# Substitutions in a nanobody against ribosomal protein uL22

Target, bacterial large ribosomal subunit protein uL22: MPYPSTHRFARIAPRKARLVADMIRGLPVDEAMTALQFSPKRAAWYYKAVLKTAIANAEEADADLSRLFVQESRADEGPTMKRFQPKDRGRAHPIMKRSSHLHIVLDERN

Starting nanobody (VHH): QVQLQESGGGLVQPGGSLRLSCAASGTTVSRNVFGWYRQAPGKERELVASIFRTGVTLYAESVEGRFTISRDNVKNTLYLQMNSLKPEDTAMYYCRDHRRNSWGQGTQVTVSS

Modelled complex:
Amino acid sequence: MPYPSTHRFARIAPRKARLVADMIRGLPVDEAMTALQFSPKRAAWYYKAVLKTAIANAEEADADLSRLFVQESRADEGPTMKRFQPKDRGRAHPIMKRSSHLHIVLDERN
Amino acid sequence: QVQLQESGGGLVQPGGSLRLSCAASGTTVSRNVFGWYRQAPGKERELVASIFRTGVTLYAESVEGRFTISRDNVKNTLYLQMNSLKPEDTAMYYCRDHRRNSWGQGTQVTVSS
Repeated sequence: MPYPSTHRFARIAPRKARLVADMIRGLPVDEAMTALQFSPKRAAWYYKAVLKTAIANAEEADADLSRLFVQESRADEGPTMKRFQPKDRGRAHPIMKRSSHLHIVLDERN
Repeated sequence: QVQLQESGGGLVQPGGSLRLSCAASGTTVSRNVFGWYRQAPGKERELVASIFRTGVTLYAESVEGRFTISRDNVKNTLYLQMNSLKPEDTAMYYCRDHRRNSWGQGTQVTVSS
């Protein structure tokens, strides 16, 4: 039975998030957590939180935690916000702040 | 046959510390997912902490930063170090082998002034 978890509106570009999503896809949950813990990527912090929530949901549904693996890991594009960054001459430059919706689905491997 | 024996519970004042132990036989603590659960009177049993084969640990939000799950693979024993105890931590504490779905008989922890 699948156990989904989603973190919406993560402050990270989808392309950057997807690199981390690819890293953990298919791994047992404890190996996935280890990979995220040692990753220097900012997205790893977000995926650690999503993964912890997905494991907690599976435990609450009485899943066999020893058989859990990351069946699906993806990032969907979220809203992009315009922000202004100060410059030397006192003028602000517009910059685009991308966001992502981060998804993990766990399942039990036979 | 899996047998799990908890010990180390007792009465403690708020802010105090206790260390729970779970001696295991018929199963290997280092090769399976183990966890600590607790059940307060009139409430459902809840997960407190888990430790996976690789040593990865997870904690309930209510205890994170205060409790530490660990194991001694030579003694085949699971531990729960409980610091900064609060009255709401009062409960019967159980260890569990997730693979075998085996439970111990529990050890009582009571936190009161």

The site was largely helical, running over target V29 to T34, K52, I55 and E59, and on through the loop residues D62 and D64 to L65, S66, R67 and the strand residue L68. At the start, the nanobody's CDR2 lay against target V29, D30, M33, K52, I55 and L65. Its framework residues Y37 and L47 met target E59, while CDR1 reached target S66 and CDR3 target L65.

All structures and effects on binding were computed, not measured, and reflect how a structure prediction model judged the interface. Residues are numbered sequentially along each chain, not by an antibody scheme. Every substitution was in the nanobody, and each round was compared with the reference, the best design up to that point.

## CDR3 and the CDR2 face

Round 1 introduced R96G in CDR3, and the modelled interaction became much weaker. The arginine had only grazed target E59, yet with glycine the nanobody could not be placed reliably. A positive charge may matter near this acidic stretch, or glycine may have loosened the loop.

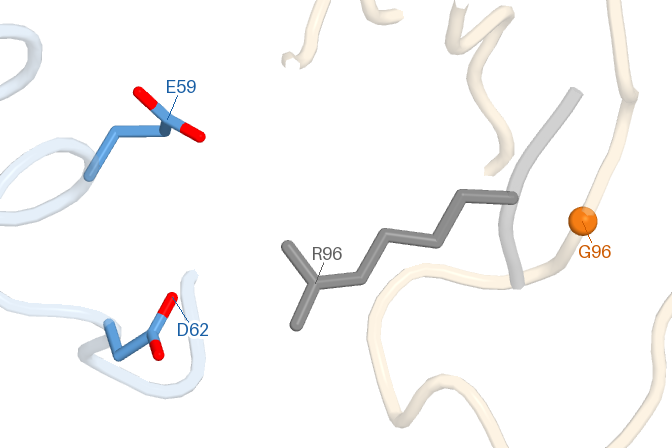
R96G near target E59 and D62, with the old side chain in gray, the new one in orange and target residues in blue. The close-ups each come from a single predicted structure, whose polar contacts are dashed; some don't hold up in repeat predictions, and the text doesn't count them.

Round 2 combined R53T and L58V in CDR2, which greatly weakened the modelled interaction. Nanobody R53 had lightly touched target D30 and E31, and L58 had rested against target K52 and I55. The pair removed a charge and shortened a hydrophobic side chain, leaving no dependable pose, but their effects could not be separated.

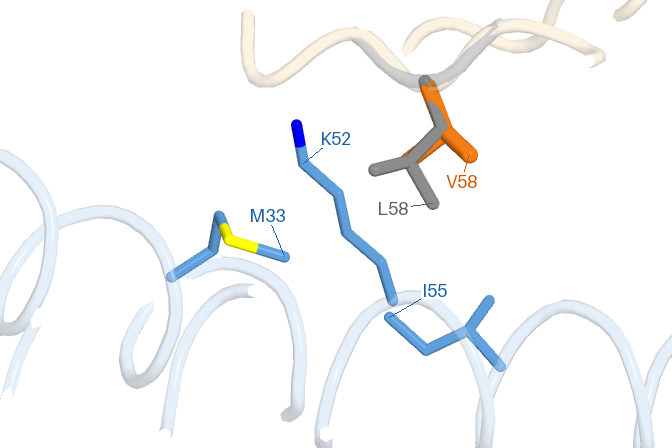
L58V near target M33, K52 and I55, with the variant laid onto the earlier design's pose.

In round 3, L58G alone made the modelled interaction far weaker. Glycine has no side chain to replace the leucine's contact with target K52 and I55, and the binding geometry became uncertain. This suggested a need for nonpolar bulk here.

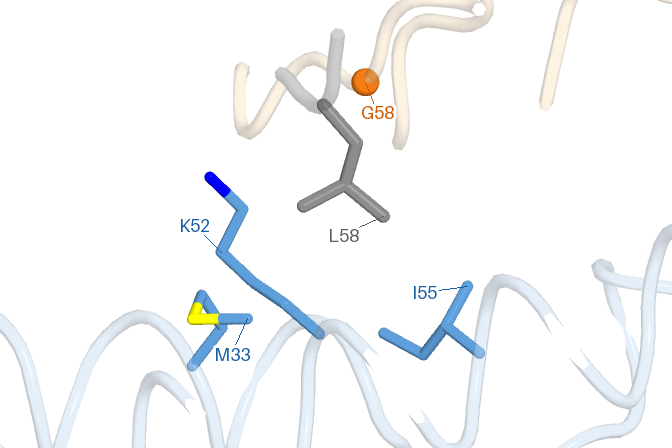
L58G near target M33, K52 and I55.

T54V, in round 4, also weakened the modelled interaction sharply. The CDR2 threonine had sat against target D30, whereas the variant had no well-defined position. Valine is about the same size but has a methyl in place of the hydroxyl, so the polar group was probably what suited the neighbouring aspartate.

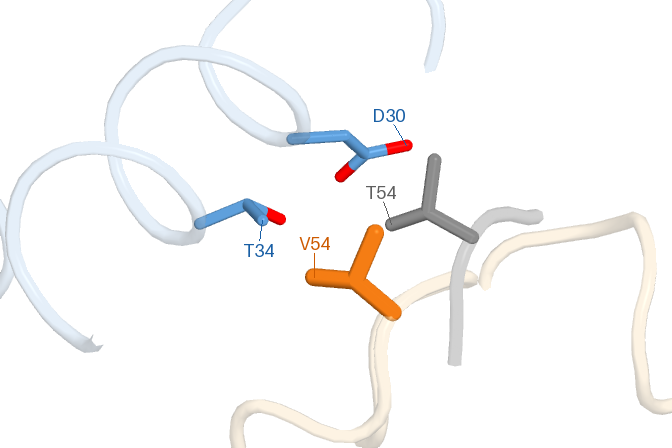
T54V near target D30 and T34.

## CDR1 and the contacts around it

Round 5 tested V33S in CDR1, and the modelled interaction was much weaker. The valine had lain against target S66, and with serine no convincing complex emerged. The smaller, polar side chain may have filled this space poorly or given the loop less support.

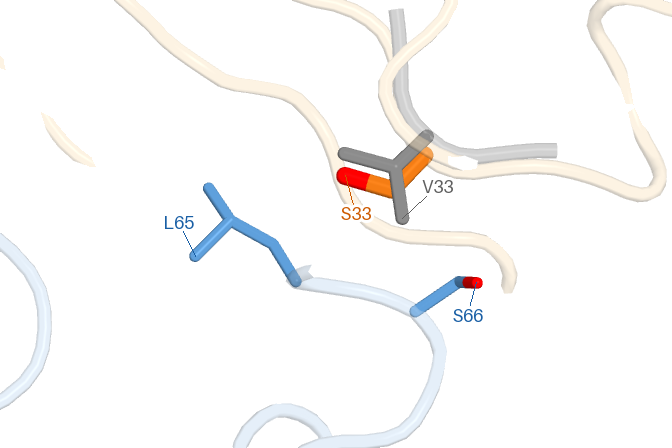
V33S near target L65 and S66.

Round 6 returned to CDR3 with R96D, giving a far weaker modelled interaction. The arginine's marginal contact with target E59 gave way to an unresolved pose. Aspartate could be repelled by target E59 and D62, although the glycine result suggested that losing arginine was damaging in itself.

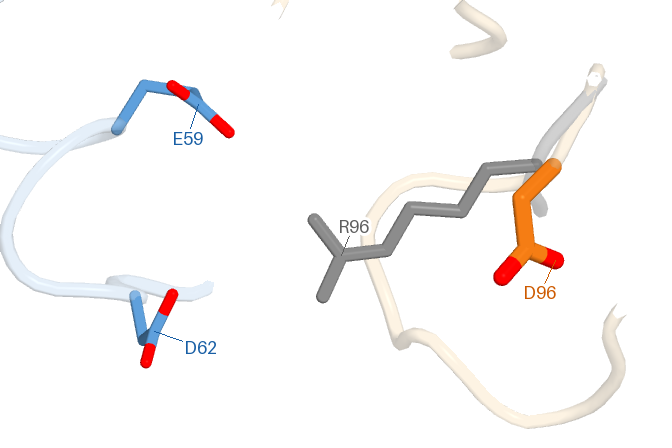
R96D near target E59 and D62.

With F52Y in round 7, the modelled interaction weakened. The CDR2 phenylalanine had contacted target V29, D30 and L65, and tyrosine kept V29 and D30 but lost L65. Its hydroxyl was probably a poor match for this largely nonpolar patch.

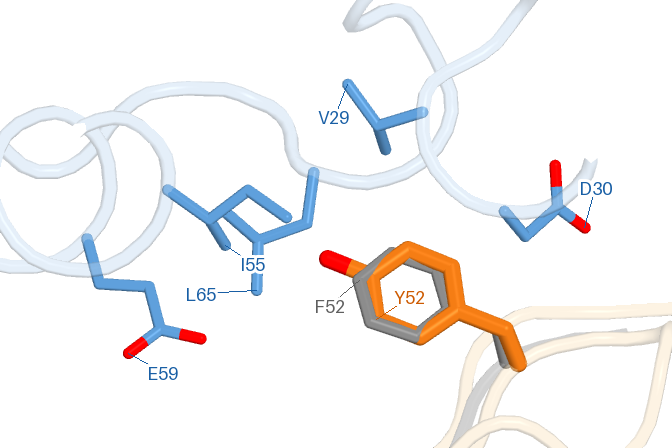
F52Y among target V29, D30, I55, E59 and L65.

Round 8 made R53E, and the modelled interaction again became weaker. The arginine's light contact with target D30 and E31 disappeared, and neighbouring nanobody T54 lost its contact with target D30. A glutamate facing acidic residues may have pushed this part of CDR2 away.

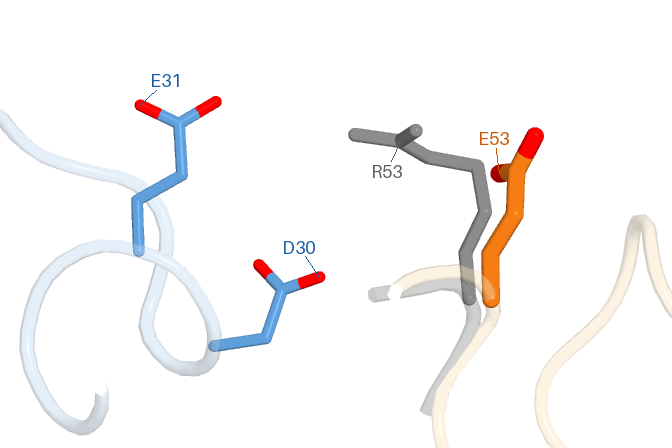
R53E near target D30 and E31.

R96N, in round 9, left the modelled interaction much weaker. Where arginine had brushed target E59, asparagine supported no reliable placement. Glycine, aspartate and asparagine all lack the length and positive charge of arginine, so either feature or both seemed to be needed.

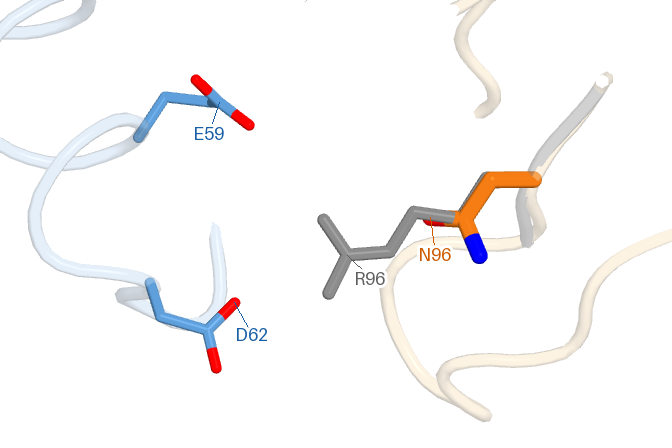
R96N near target E59 and D62, with the variant laid onto the earlier design's pose.

## CDR2 against the target helices

In round 10, T54H weakened the modelled interaction greatly. The threonine's contact with target D30 was replaced by an uncertain pose. Histidine can form hydrogen bonds but is larger, so together with valine it suggested that this position needed both small size and polarity.

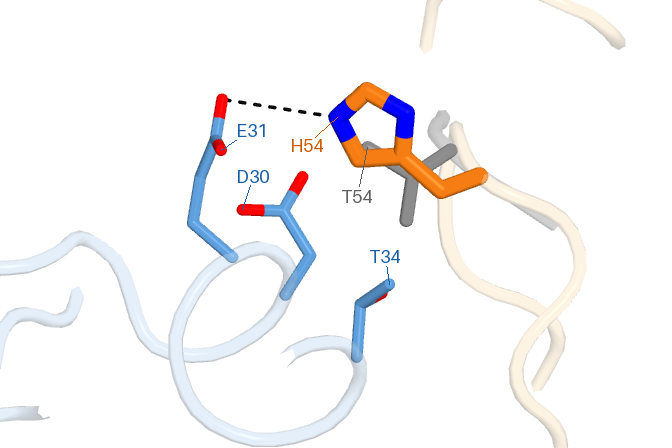
T54H near target D30, E31 and T34.

Round 11 introduced F52W, and the modelled interaction became stronger. Tryptophan kept the phenylalanine's contacts with target V29, D30 and L65 and also reached target I55. Nearby, nanobody T54 gained a backbone hydrogen bond to target D30. The larger ring probably filled the hydrophobic patch better and helped seat CDR2. This variant replaced the starting design as the reference.

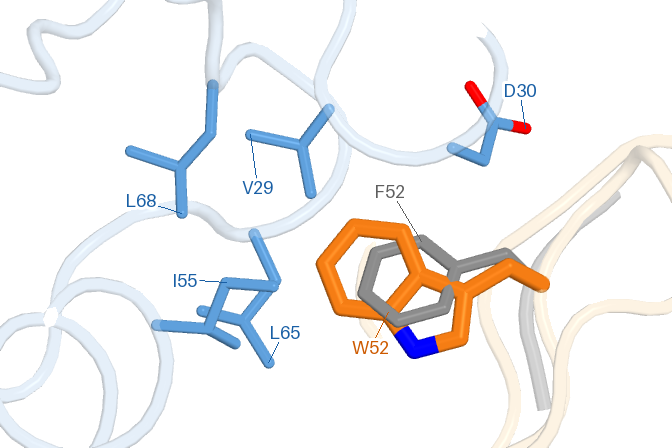
F52W among target V29, D30, I55, L65 and L68.

Round 12 applied R53N to the new reference, and the modelled interaction was far weaker. With W52 present, nanobody R53 had formed salt bridges with target D30 and E31. The short, neutral asparagine could not make them, and the complex lost its defined arrangement. Charge alone may not be the whole explanation, since glutamate had cost less, albeit against the earlier reference.

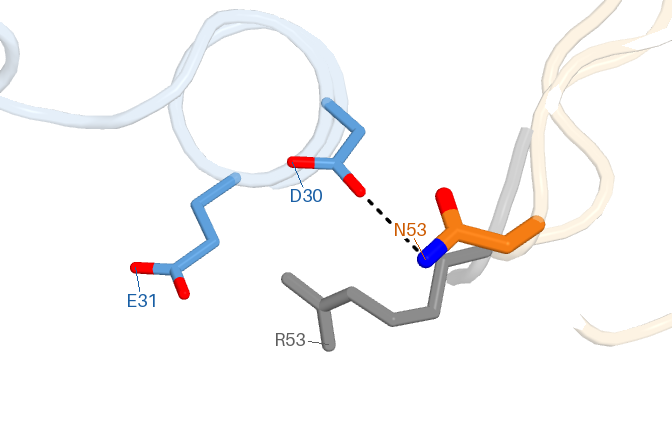
R53N near target D30 and E31.

L58Y followed in round 13 and made the modelled interaction much weaker. Leucine had fitted against target K52 and I55, but no trustworthy pose was found with tyrosine. As both removing and enlarging the side chain were costly, the space appeared to suit a medium-sized aliphatic residue.

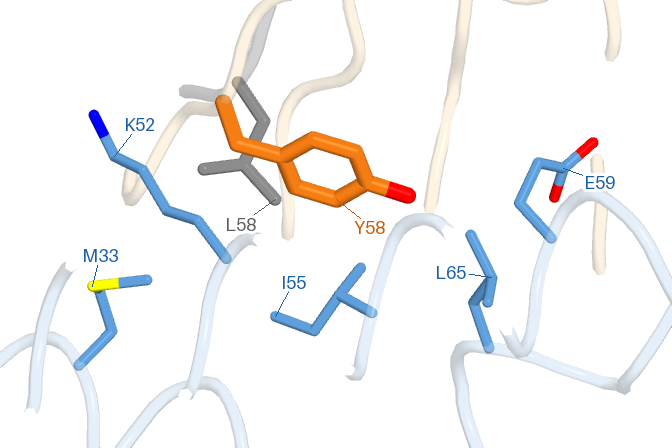
L58Y among target M33, K52, I55, E59 and L65.

## The region around target L65 and S66

In round 14, N32Y in CDR1 strengthened the modelled interaction. The asparagine had made no consistent contact, and the tyrosine only skimmed target S66. The larger changes lay elsewhere in the nanobody: V33 gained a backbone hydrogen bond to target S66, while R99 in CDR3 formed a salt bridge with target D64 and settled against S66. Tyrosine may therefore have acted indirectly, by positioning the two loops. The design carrying Y32 and W52 became the reference.

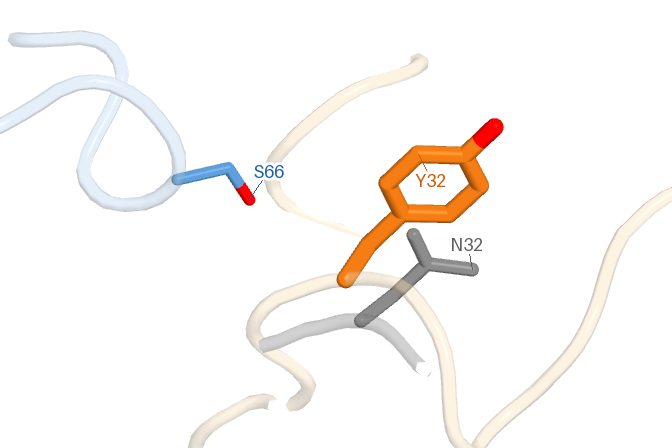
N32Y near target S66.

Round 15 made the reversion W52F, and the modelled interaction became far weaker. Phenylalanine retained target V29, D30 and L65 but no longer reached I55. The backbone hydrogen bonds from nanobody V33 to target S66 and from nanobody T54 to target D30 were lost, as was the contact of nanobody R99 with target S66. Tryptophan thus appeared to support contacts well beyond its own, and it was retained.

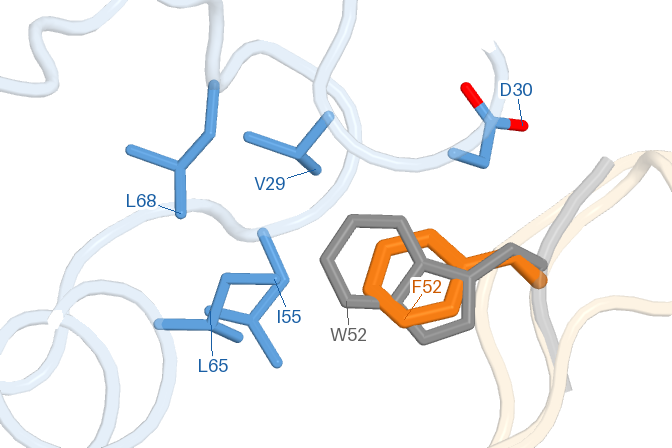
W52F among target V29, D30, I55, L65 and L68.

## CDR1 and CDR3 side chains

Round 16 tested V29I in the nanobody's CDR1, and the modelled interaction was essentially unchanged. Neither valine nor isoleucine made lasting contact with the target, consistent with a conservative change outside the interface. The reference kept valine.

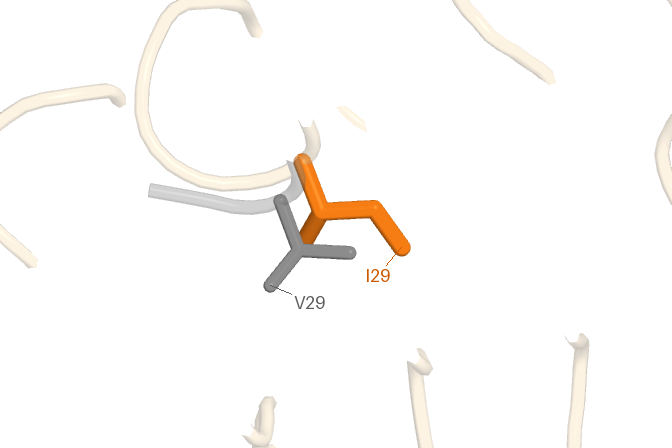
Nanobody V29I, with no target residue close enough to be drawn.

H98F in CDR3, in round 17, left the modelled interaction about the same. Histidine and phenylalanine both lay against target L65, suggesting that either flat ring could serve and that extra hydrophobicity added little. The substitution was not carried forward.

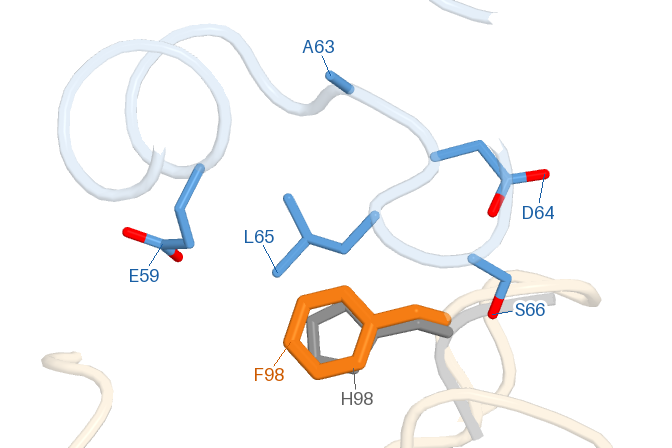
H98F among target E59, A63, D64, L65 and S66.

Round 18 paired R31L in CDR1 with R100H in CDR3, and the modelled interaction grew stronger. Neither position touched the target consistently before or after, so the contacts did not explain the gain. Altered loop conformation or reduced positive charge might have contributed, but neither substitution was tested alone. Both entered the reference.

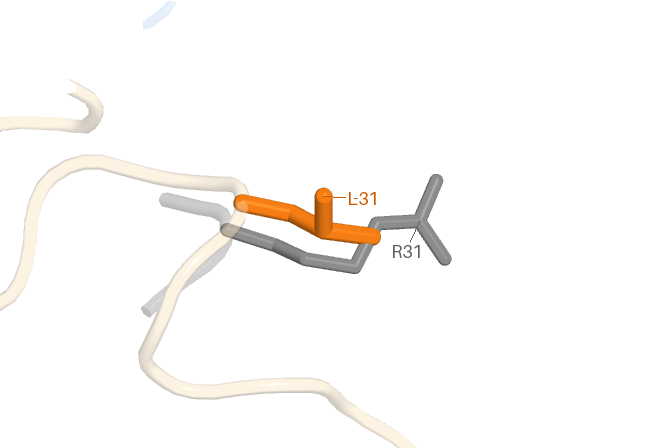
Nanobody R31L, with no target residue close enough to be drawn.

## The resulting complex

The best design overall was that of round 18: QVQLQESGGGLVQPGGSLRLSCAASGTTVSLYVFGWYRQAPGKERELVASIWRTGVTLYAESVEGRFTISRDNVKNTLYLQMNSLKPEDTAMYYCRDHRHNSWGQGTQVTVSS

It differed from the start by R31L, N32Y, F52W and R100H. Its modelled interaction was far stronger than that of the starting nanobody, and its interface was predicted with confidence.

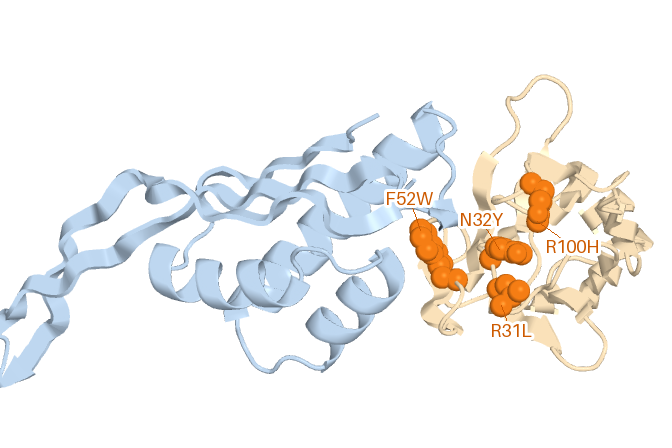
The whole final complex, with the target in pale blue, the nanobody in pale orange and the side chains that differ from the start as orange spheres.

## What the target asks of a binder

The predictions favored a hydrophobic centre bordered by polar and charged contacts. At the centre, tryptophan at nanobody position 52 covered target V29, D30, I55 and L65. Around it, nanobody L58 met target I55, V56 met target D30 and M33, and V33 met target L65 and S66. Either histidine or phenylalanine served at position 98, against target L65.

The target's acidic residues favored polar and basic partners. In the final model, nanobody T54 hydrogen-bonded to target D30, while nanobody R53, R96 and R99 formed salt bridges with target E31, D62 and D64, respectively. R99 also lay near the like charge of target R67. Nanobody Y37 and L47 held target E59, but they, V56 and R99 were never varied. Tyrosine was favored at position 32, apparently for its effect on neighbouring contacts, and L31 and H100 were supported only as a pair.

The predictions argued against replacing the nanobody's R53 or R96 with shorter neutral or acidic residues, and against phenylalanine or tyrosine in place of W52. They also disfavored removing the hydroxyl or adding bulk at position 54, glycine or tyrosine at 58, and serine at 33.